# A nanobody against a U2A'/phosphoprotein 32 family protein

This site asks a binder to deal with charge and grease side by side. Its strands expose carboxylates among leucines, while the surrounding loops present arginines, valines and a phenylalanine. Covering the nonpolar groups means taking water away from their charged neighbours, which is costly unless the binder supplies new partners.

The target is a U2A'/phosphoprotein 32 family A C-terminal domain-containing protein from Eumetazoa, possibly a single domain of it, and the binder is a nanobody. All structures and binding effects described here come from computation rather than measurement.

Target sequence: MVKLSAELIEQAAQYTNPVRDRELDLRGYKIPVLENLGATLDQFDTIDFSDNEVRKLDGFPLLKRLKTLLMNNNRICRIGENLEQSLPSLTELILTSNNIQELGDLDPLASVKTLTLLSLLRNPVTNKKHYRLYVINKIPQIRVLDFQKLYTLTTHSKRVRALAFSRHHS

Starting nanobody: QVQLVESGGGLVQAGGSLRLSCAASGSDSRFNGMGWYRQAPGKQRDFLAVINILGEAKYADSVKGRFTISRDNAKNTAYLQMNSLKVEDTAVYYCAAGPTPNLRPEYWGQGTQVTVSS

The two are predicted to dock like this:
Amino acid sequence: MVKLSAELIEQAAQYTNPVRDRELDLRGYKIPVLENLGATLDQFDTIDFSDNEVRKLDGFPLLKRLKTLLMNNNRICRIGENLEQSLPSLTELILTSNNIQELGDLDPLASVKTLTLLSLLRNPVTNKKHYRLYVINKIPQIRVLDFQKLYTLTTHSKRVRALAFSRHHS
Amino acid sequence: QVQLVESGGGLVQAGGSLRLSCAASGSDSRFNGMGWYRQAPGKQRDFLAVINILGEAKYADSVKGRFTISRDNAKNTAYLQMNSLKVEDTAVYYCAAGPTPNLRPEYWGQGTQVTVSS
């Protein structure tokens, strides 16, 4: 296990991508707890925490610039209730291969009004009855779920029927 | 194993057009970000364009207005429409993909040669 210290954050790989977004690479350090992220100085559009051991998606200071969180292959089972206060620009959240188990565990994401893209692939919650319908109704701001585009129709019943045909995905 | 396979390269006269395709396959081969890069002999690999799953695209200044990126999510395929080609567009063109549209690419294709003659 490796503490997510200010020193680790300062030493981790960082780069500017061709569209001028700043990215911080914190993959594969066996990090168990998110903390000390003030050391990023709010200078990143994307932080990649993939391949760590994080159990809880919380512990963020105010990061106004952060738009994308990659959390692939962690142990996340709980999402913090006030995430929108810390991450007011969060647009893309990738939670592929985590441990979110119950539909209600997703409820804190309802308040993240900026959230457009969400992946929960290979979480236990995707096996729950009516999983896609629950997410779409609870978090109606998302436009992509599990890398499948959601149809945004003016008629609610048409949207529900189109998504019901695609829910048998695993 | 994720695989990216480019096609559509070839020889074209200056002022002409080509359309490149990149088909992604393998487990977990759906990507939020798909994009195109190119590399001329003796030069660094240059970014050209990237597109997200919603169809929102970004371009390098050098190709803006001449190149258009698109994707077909059902076919897991990205396209690069290249118009008004110049001799300096001669390069190997690479498809790239990753989990976000603005990320460093995680996967690369083998490349397809585009040669623009005067």

Numbering runs sequentially along each chain and follows no antibody scheme. In the starting model, the nanobody's CDR3 lies across the target's strands, CDR1 reaches target E92, R122 and F147, and CDR2 covers target V144 and F147. Binder F47 and K58 rest against the target loop bearing P18 and V19. Each mutant is built on the current lead and compared with it, beginning with this design.

## The strand face and its rim

Should I53L and R104Y be adopted together, the target is predicted to be held far more weakly. In the starting design, binder I53 lies against target V144 and F147, while binder R104 rests on target Y15 and forms salt bridges with D25 and D48. The mutant has no reliable binding geometry. Losing a cation among carboxylates is a plausible cause, but the two substitutions cannot be separated here.

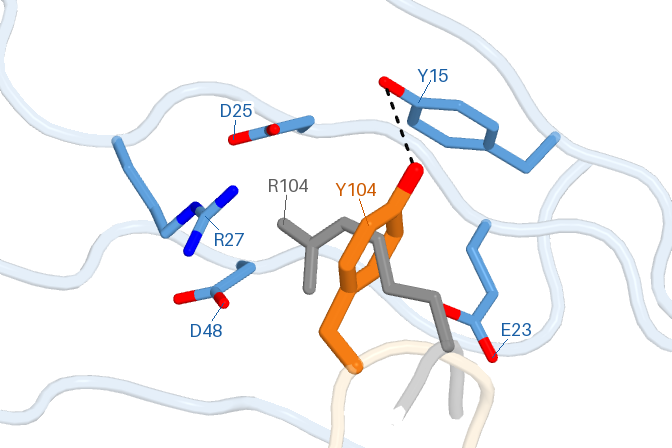
R104Y beside target Y15, E23, D25, R27 and D48, with the old side chain gray, the new one orange and target residues blue. Throughout, dashed lines are the polar contacts of just the one model drawn; the text goes by what most predictions agree on, which may be fewer bonds.

The computed outcome of D28E with T100I is essentially no change in engagement of the target. The longer acid at binder position 28 keeps the salt bridge to target R122, and I100 extends the threonine's packing on target L70 to T68 and I94. Binder L103 gains contact with target E23, but other CDR3 contacts go, including the salt bridge from binder E106 to target R27. Gains and losses may cancel, and neither substitution is kept.

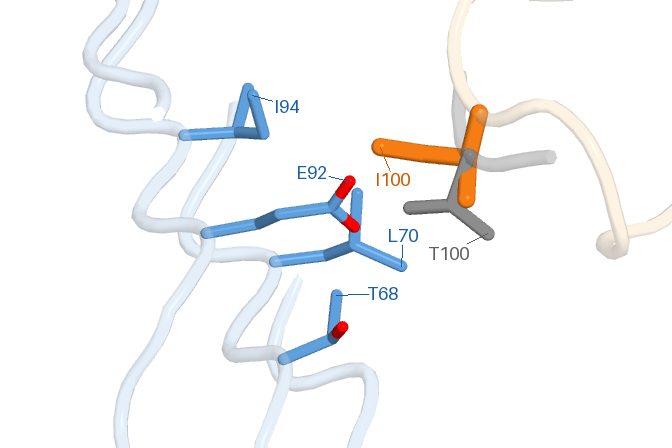
T100I with target T68, L70, E92 and I94.

In the presence of R30V, predicted binding appears enhanced. Both side chains at this CDR1 position lean on target F147, so the contacts alone do not explain the gain. Perhaps a compact, uncharged residue covers the ring at less cost than a long, flexible cation. This mutant becomes the current lead.

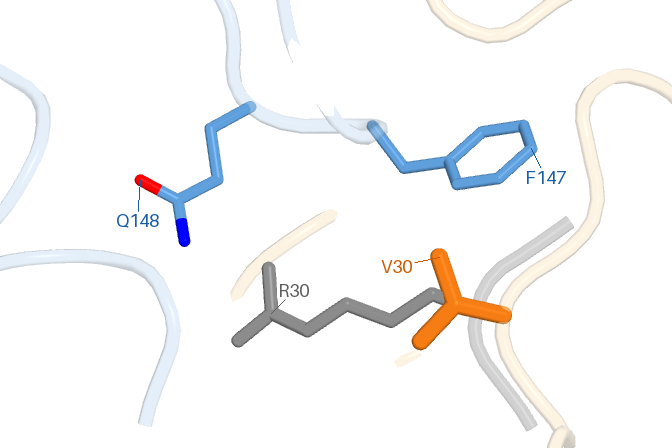
R30V next to target F147 and Q148.

## The carboxylates on the strands

Here R104K is examined, and modelled binding is diminished by it. In the current lead, binder R104 forms salt bridges with target E23 and D48 and lies against Y15 and the like-charged R27. Lysine keeps the Y15 contact and stays near R27 but makes no salt bridge, and binder T100 loses a hydrogen bond to target E23. Charge alone seems insufficient, probably because a small ammonium group cannot span the acids as a broad guanidinium does.

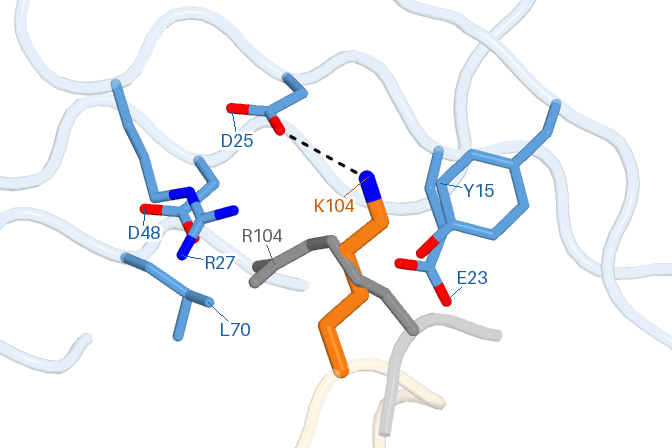
R104K among target Y15, E23, D25, R27, D48 and L70.

Should N32T be adopted in CDR1, the target is expected to be held more weakly. Binder N32 hydrogen bonds to target E92, whereas threonine only grazes E92, L117 and F147. Its hydroxyl sits closer to the backbone than the asparagine's amide nitrogen and presumably falls short of the carboxylate. N32 stays.

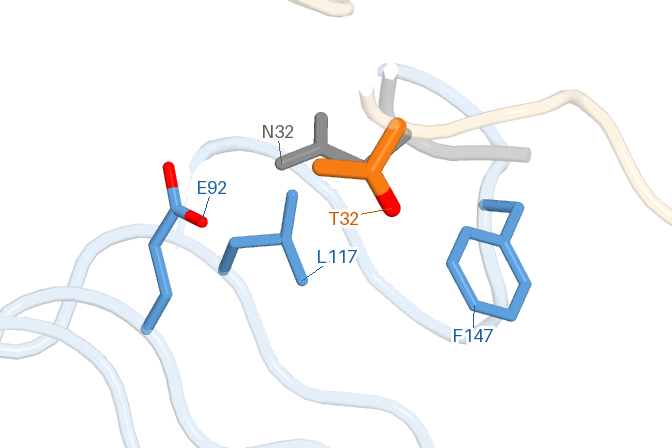
N32T with target E92, L117 and F147.

The predicted outcome of L54I with R104S is a large loss of engagement. In the lead, binder L54 in CDR2 sits against target R143 and V144, and binder R104 pairs with target E23 and D48. Isoleucine moves a branch toward the backbone, while serine removes both reach and charge. No dependable complex emerges, so this mutant cannot apportion the damage.

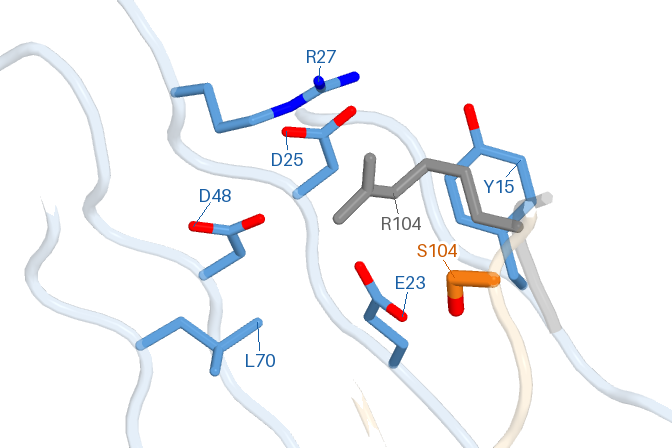
R104S, laid onto the earlier design's pose, with target Y15, E23, D25, R27 and D48.

In the presence of R104D, computed binding appears greatly diminished. The nanobody no longer settles into a credible position. Aspartate might seem a partner for target R27, but it replaces the arginine's salt bridges with a negative charge near target E23, D25 and D48, where repulsion probably dominates.

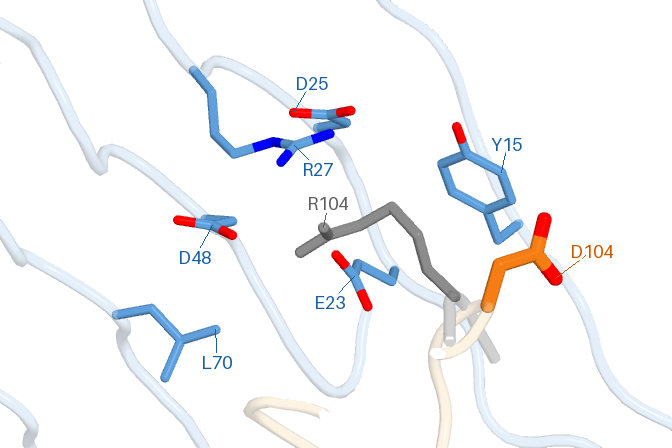
R104D, laid onto the earlier design's pose, with target E23, D25, R27 and D48.

Here R104S is examined alone, and predicted binding is sharply diminished. Again the binder cannot be placed with any certainty. Since serine is neutral, removing the arginine's salt bridges and packing seems to be enough without added repulsion. This substitution could also account for the earlier loss alongside L54I, whose own effect remains unknown.

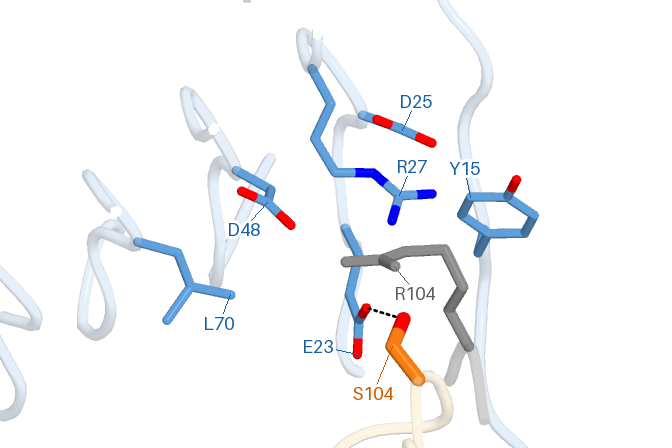
R104S among target Y15, E23, D25, R27, D48 and L70.

## CDR3 across the middle of the site

Should V30Y and N102R be adopted together, the target is predicted to be held more weakly. Binder Y30 lies on target F147 as valine does. Binder N102 has a backbone hydrogen bond with target N17 and a hydrogen bond to D21, which arginine exchanges for packing on N17 and V19 and a salt bridge to D21. These reasonable-looking contacts do not explain the loss, though added bulk at either position may contribute. The lead still carries only R30V.

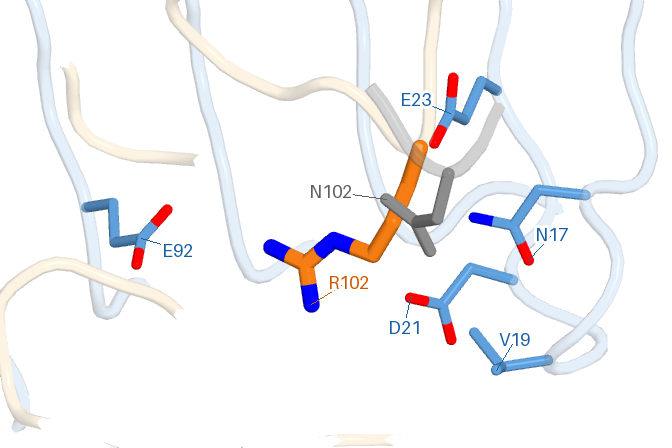
N102R with target N17, V19, D21, E23 and E92.

The modelled outcome of T100A is a large loss of engagement. Binder T100 both presses against target E23 and hydrogen bonds to it, while alanine scarcely reaches E23 or L70. The likely cost is a carboxylate left beneath the loop without its hydroxyl partner, together with looser packing.

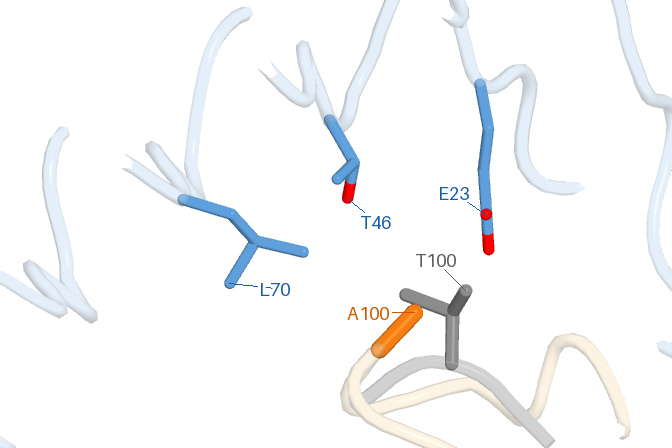
T100A beside target E23, T46 and L70.

In the presence of E56K and T100F, predicted binding appears much diminished. Binder E56 in CDR2 only brushes target R143, but lysine would put a like charge in that neighbourhood. Phenylalanine replaces the hydroxyl that serves target E23 with a bulky ring. Either could hurt, and the mutant gives no trustworthy structure from which to decide.

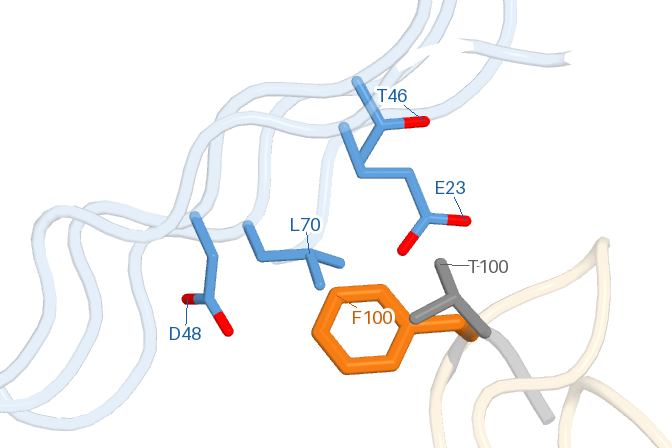
T100F with target E23, T46, D48 and L70.

Here R104V is examined, and computed binding falls steeply. No convincing binding mode remains. A short hydrocarbon cannot replace the salt bridges to target E23 and D48, which supports the reading that this position needs the length and charged head of arginine.

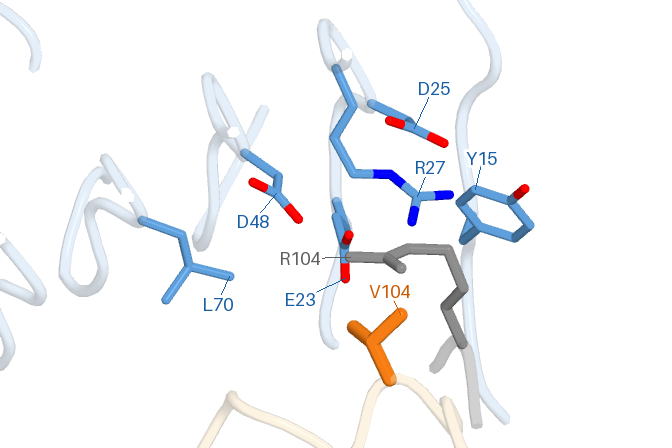
R104V, laid onto the earlier design's pose, with target Y15, E23, D25, R27 and D48.

Should T100Y be adopted, the target is expected to be held far more weakly. Tyrosine rests on target L70 without making the threonine's hydrogen bond to E23. Binder N32 also gives up its bond to target E92 and lies against F147. The tyrosine hydroxyl is probably too far out to serve E23, and the ring may disturb the seating of neighbouring loops.

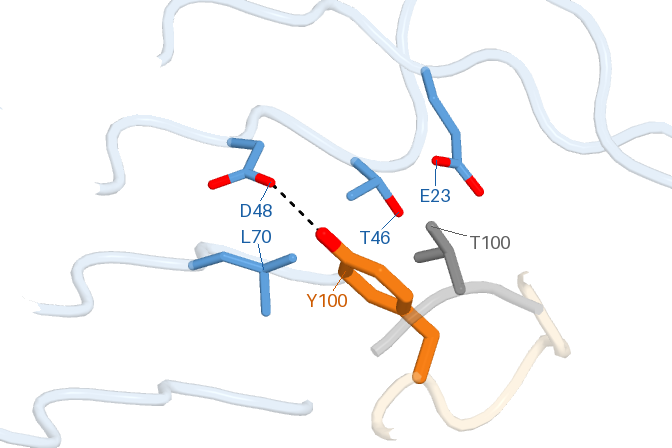
T100Y with target E23, T46, D48 and L70.

The predicted outcome of N32P with T100V is a large loss. Binder P32 contacts target F147 but cannot donate a hydrogen bond to E92. Binder V100 has nearly the shape of threonine, yet lacks its hydroxyl and only skims target E23, T46 and L70. Each substitution deprives an acid of a partner, and their shares of the loss are unresolved.

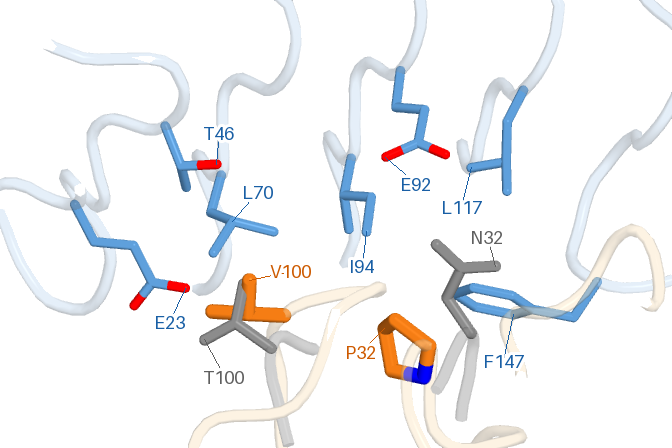
T100V and N32P with target E23, T46, L70, E92 and F147.

In the presence of N102L, modelled binding appears greatly diminished. Leucine touches target V19 in place of the hydrogen bonds to N17 and D21, and binder N32 loses its bond to target E92. That second change suggests a bulky nonpolar group here unsettles the wider interface, so the cost need not come from the local bonds alone.

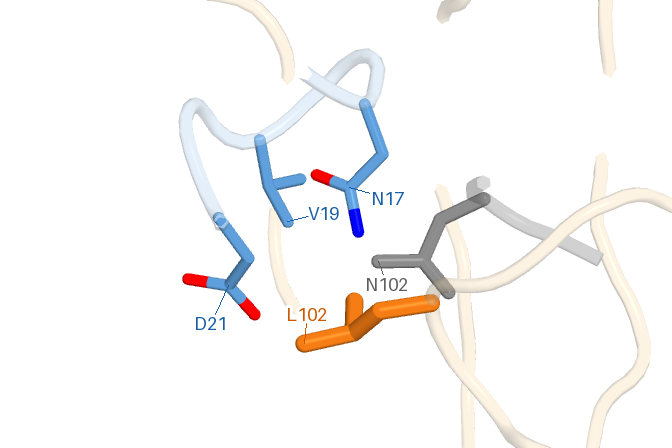
N102L, with the old binder laid onto the new pose, beside target N17, V19 and D21.

Here P99Y and N102G are examined together, and predicted binding is enhanced. Binder Y99 only grazes target L70, which the proline packs against, and G102 makes glancing contact with target N17, P18, V19 and E23 without the asparagine's hydrogen bonds. Binder T100 gains packing on target L70, while binder I53 leaves target V144. The contacts offer no clear explanation, although removing a proline and adding a glycine may let CDR3 settle more comfortably. Neither substitution can be credited alone, and both join V30 in the current lead.

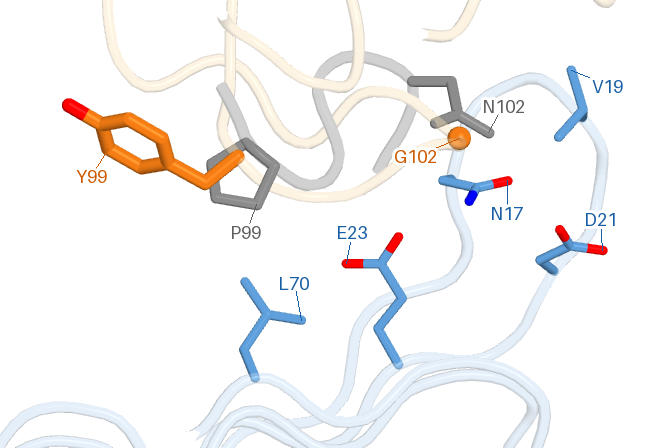
N102G and P99Y with target N17, V19, D21, E23 and L70.

## Around target F147 and E92

Should V30N be adopted, the target is predicted to be held more tightly. Asparagine lies against target F147 as valine does, and binder I53 loses a contact with target L117, so the contacts do not account for the improvement. A small polar residue may suit a position that touches the ring while remaining partly in water. N30 is carried into the current lead.

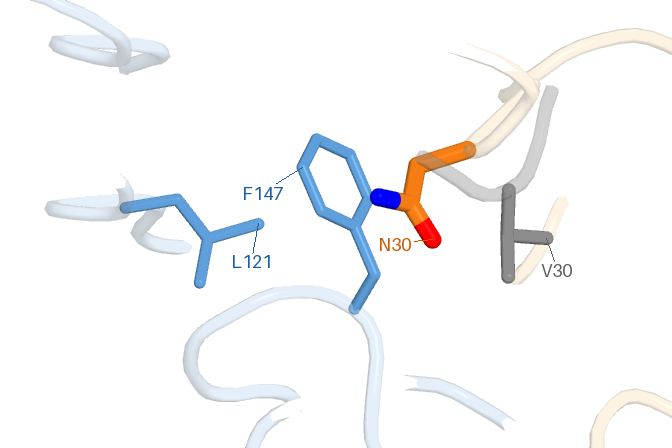
V30N beside target L121 and F147.

The computed outcome of P101L is a loss of engagement. Binder P101 in CDR3 sits against target T68 and E92, whereas leucine finds no stable contact and the nanobody shifts. The hydrogen bonds from binder N32 to target E92 and from binder T100 to target E23 disappear, and new packing by binder N32 and I53 apparently fails to compensate. Proline probably holds the loop in register, and it is retained.

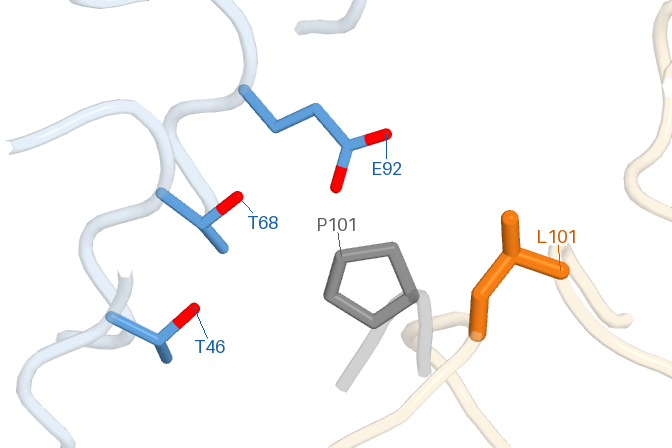
P101L with target T46, T68 and E92.

## The interface as a whole

The best design carries R30N, P99Y and N102G relative to the start. It is predicted to bind far better than the starting nanobody, and its interface is modelled with confidence.

Final nanobody: QVQLVESGGGLVQAGGSLRLSCAASGSDSNFNGMGWYRQAPGKQRDFLAVINILGEAKYADSVKGRFTISRDNAKNTAYLQMNSLKVEDTAVYYCAAGYTPGLRPEYWGQGTQVTVSS

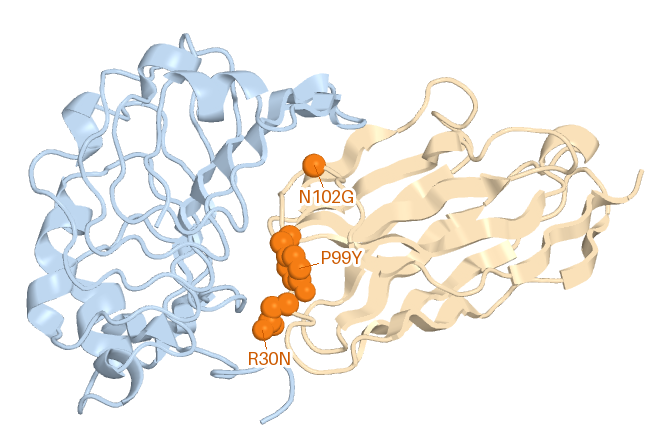
The final complex, with the target pale blue, the binder pale orange and side chains that differ from the start as orange spheres.

The predictions favor a binder that gives the target's strand carboxylates well-placed partners. That means arginine at binder position 104 for target E23 and D48, threonine at 100 for target E23, and asparagine at 32 for target E92, with proline at 101 against target T68 and E92. Isoleucine at 100 is tolerated alongside D28E in the starting design, where T100 shows no bond to E23, so the preference for threonine may depend on that bond being formed.

At the rim, the favored design pairs binder D28 and E106 with target R122 and R27, respectively. Binder I53 and L54 cover target F147 and V144, and binder F47 and K58 cover target P18 and V19, although none of these rim positions is tested alone. A compact neutral residue does best at binder position 30, and glycine at 102 is favored in combination with tyrosine at 99.

The predictions argue against replacing R104, even with lysine, against alanine or an aromatic ring at 100, and against leucine at 101 or 102. On this surface, new nonpolar contact is not expected to repay the loss of a polar partner for target E23, D48 or E92.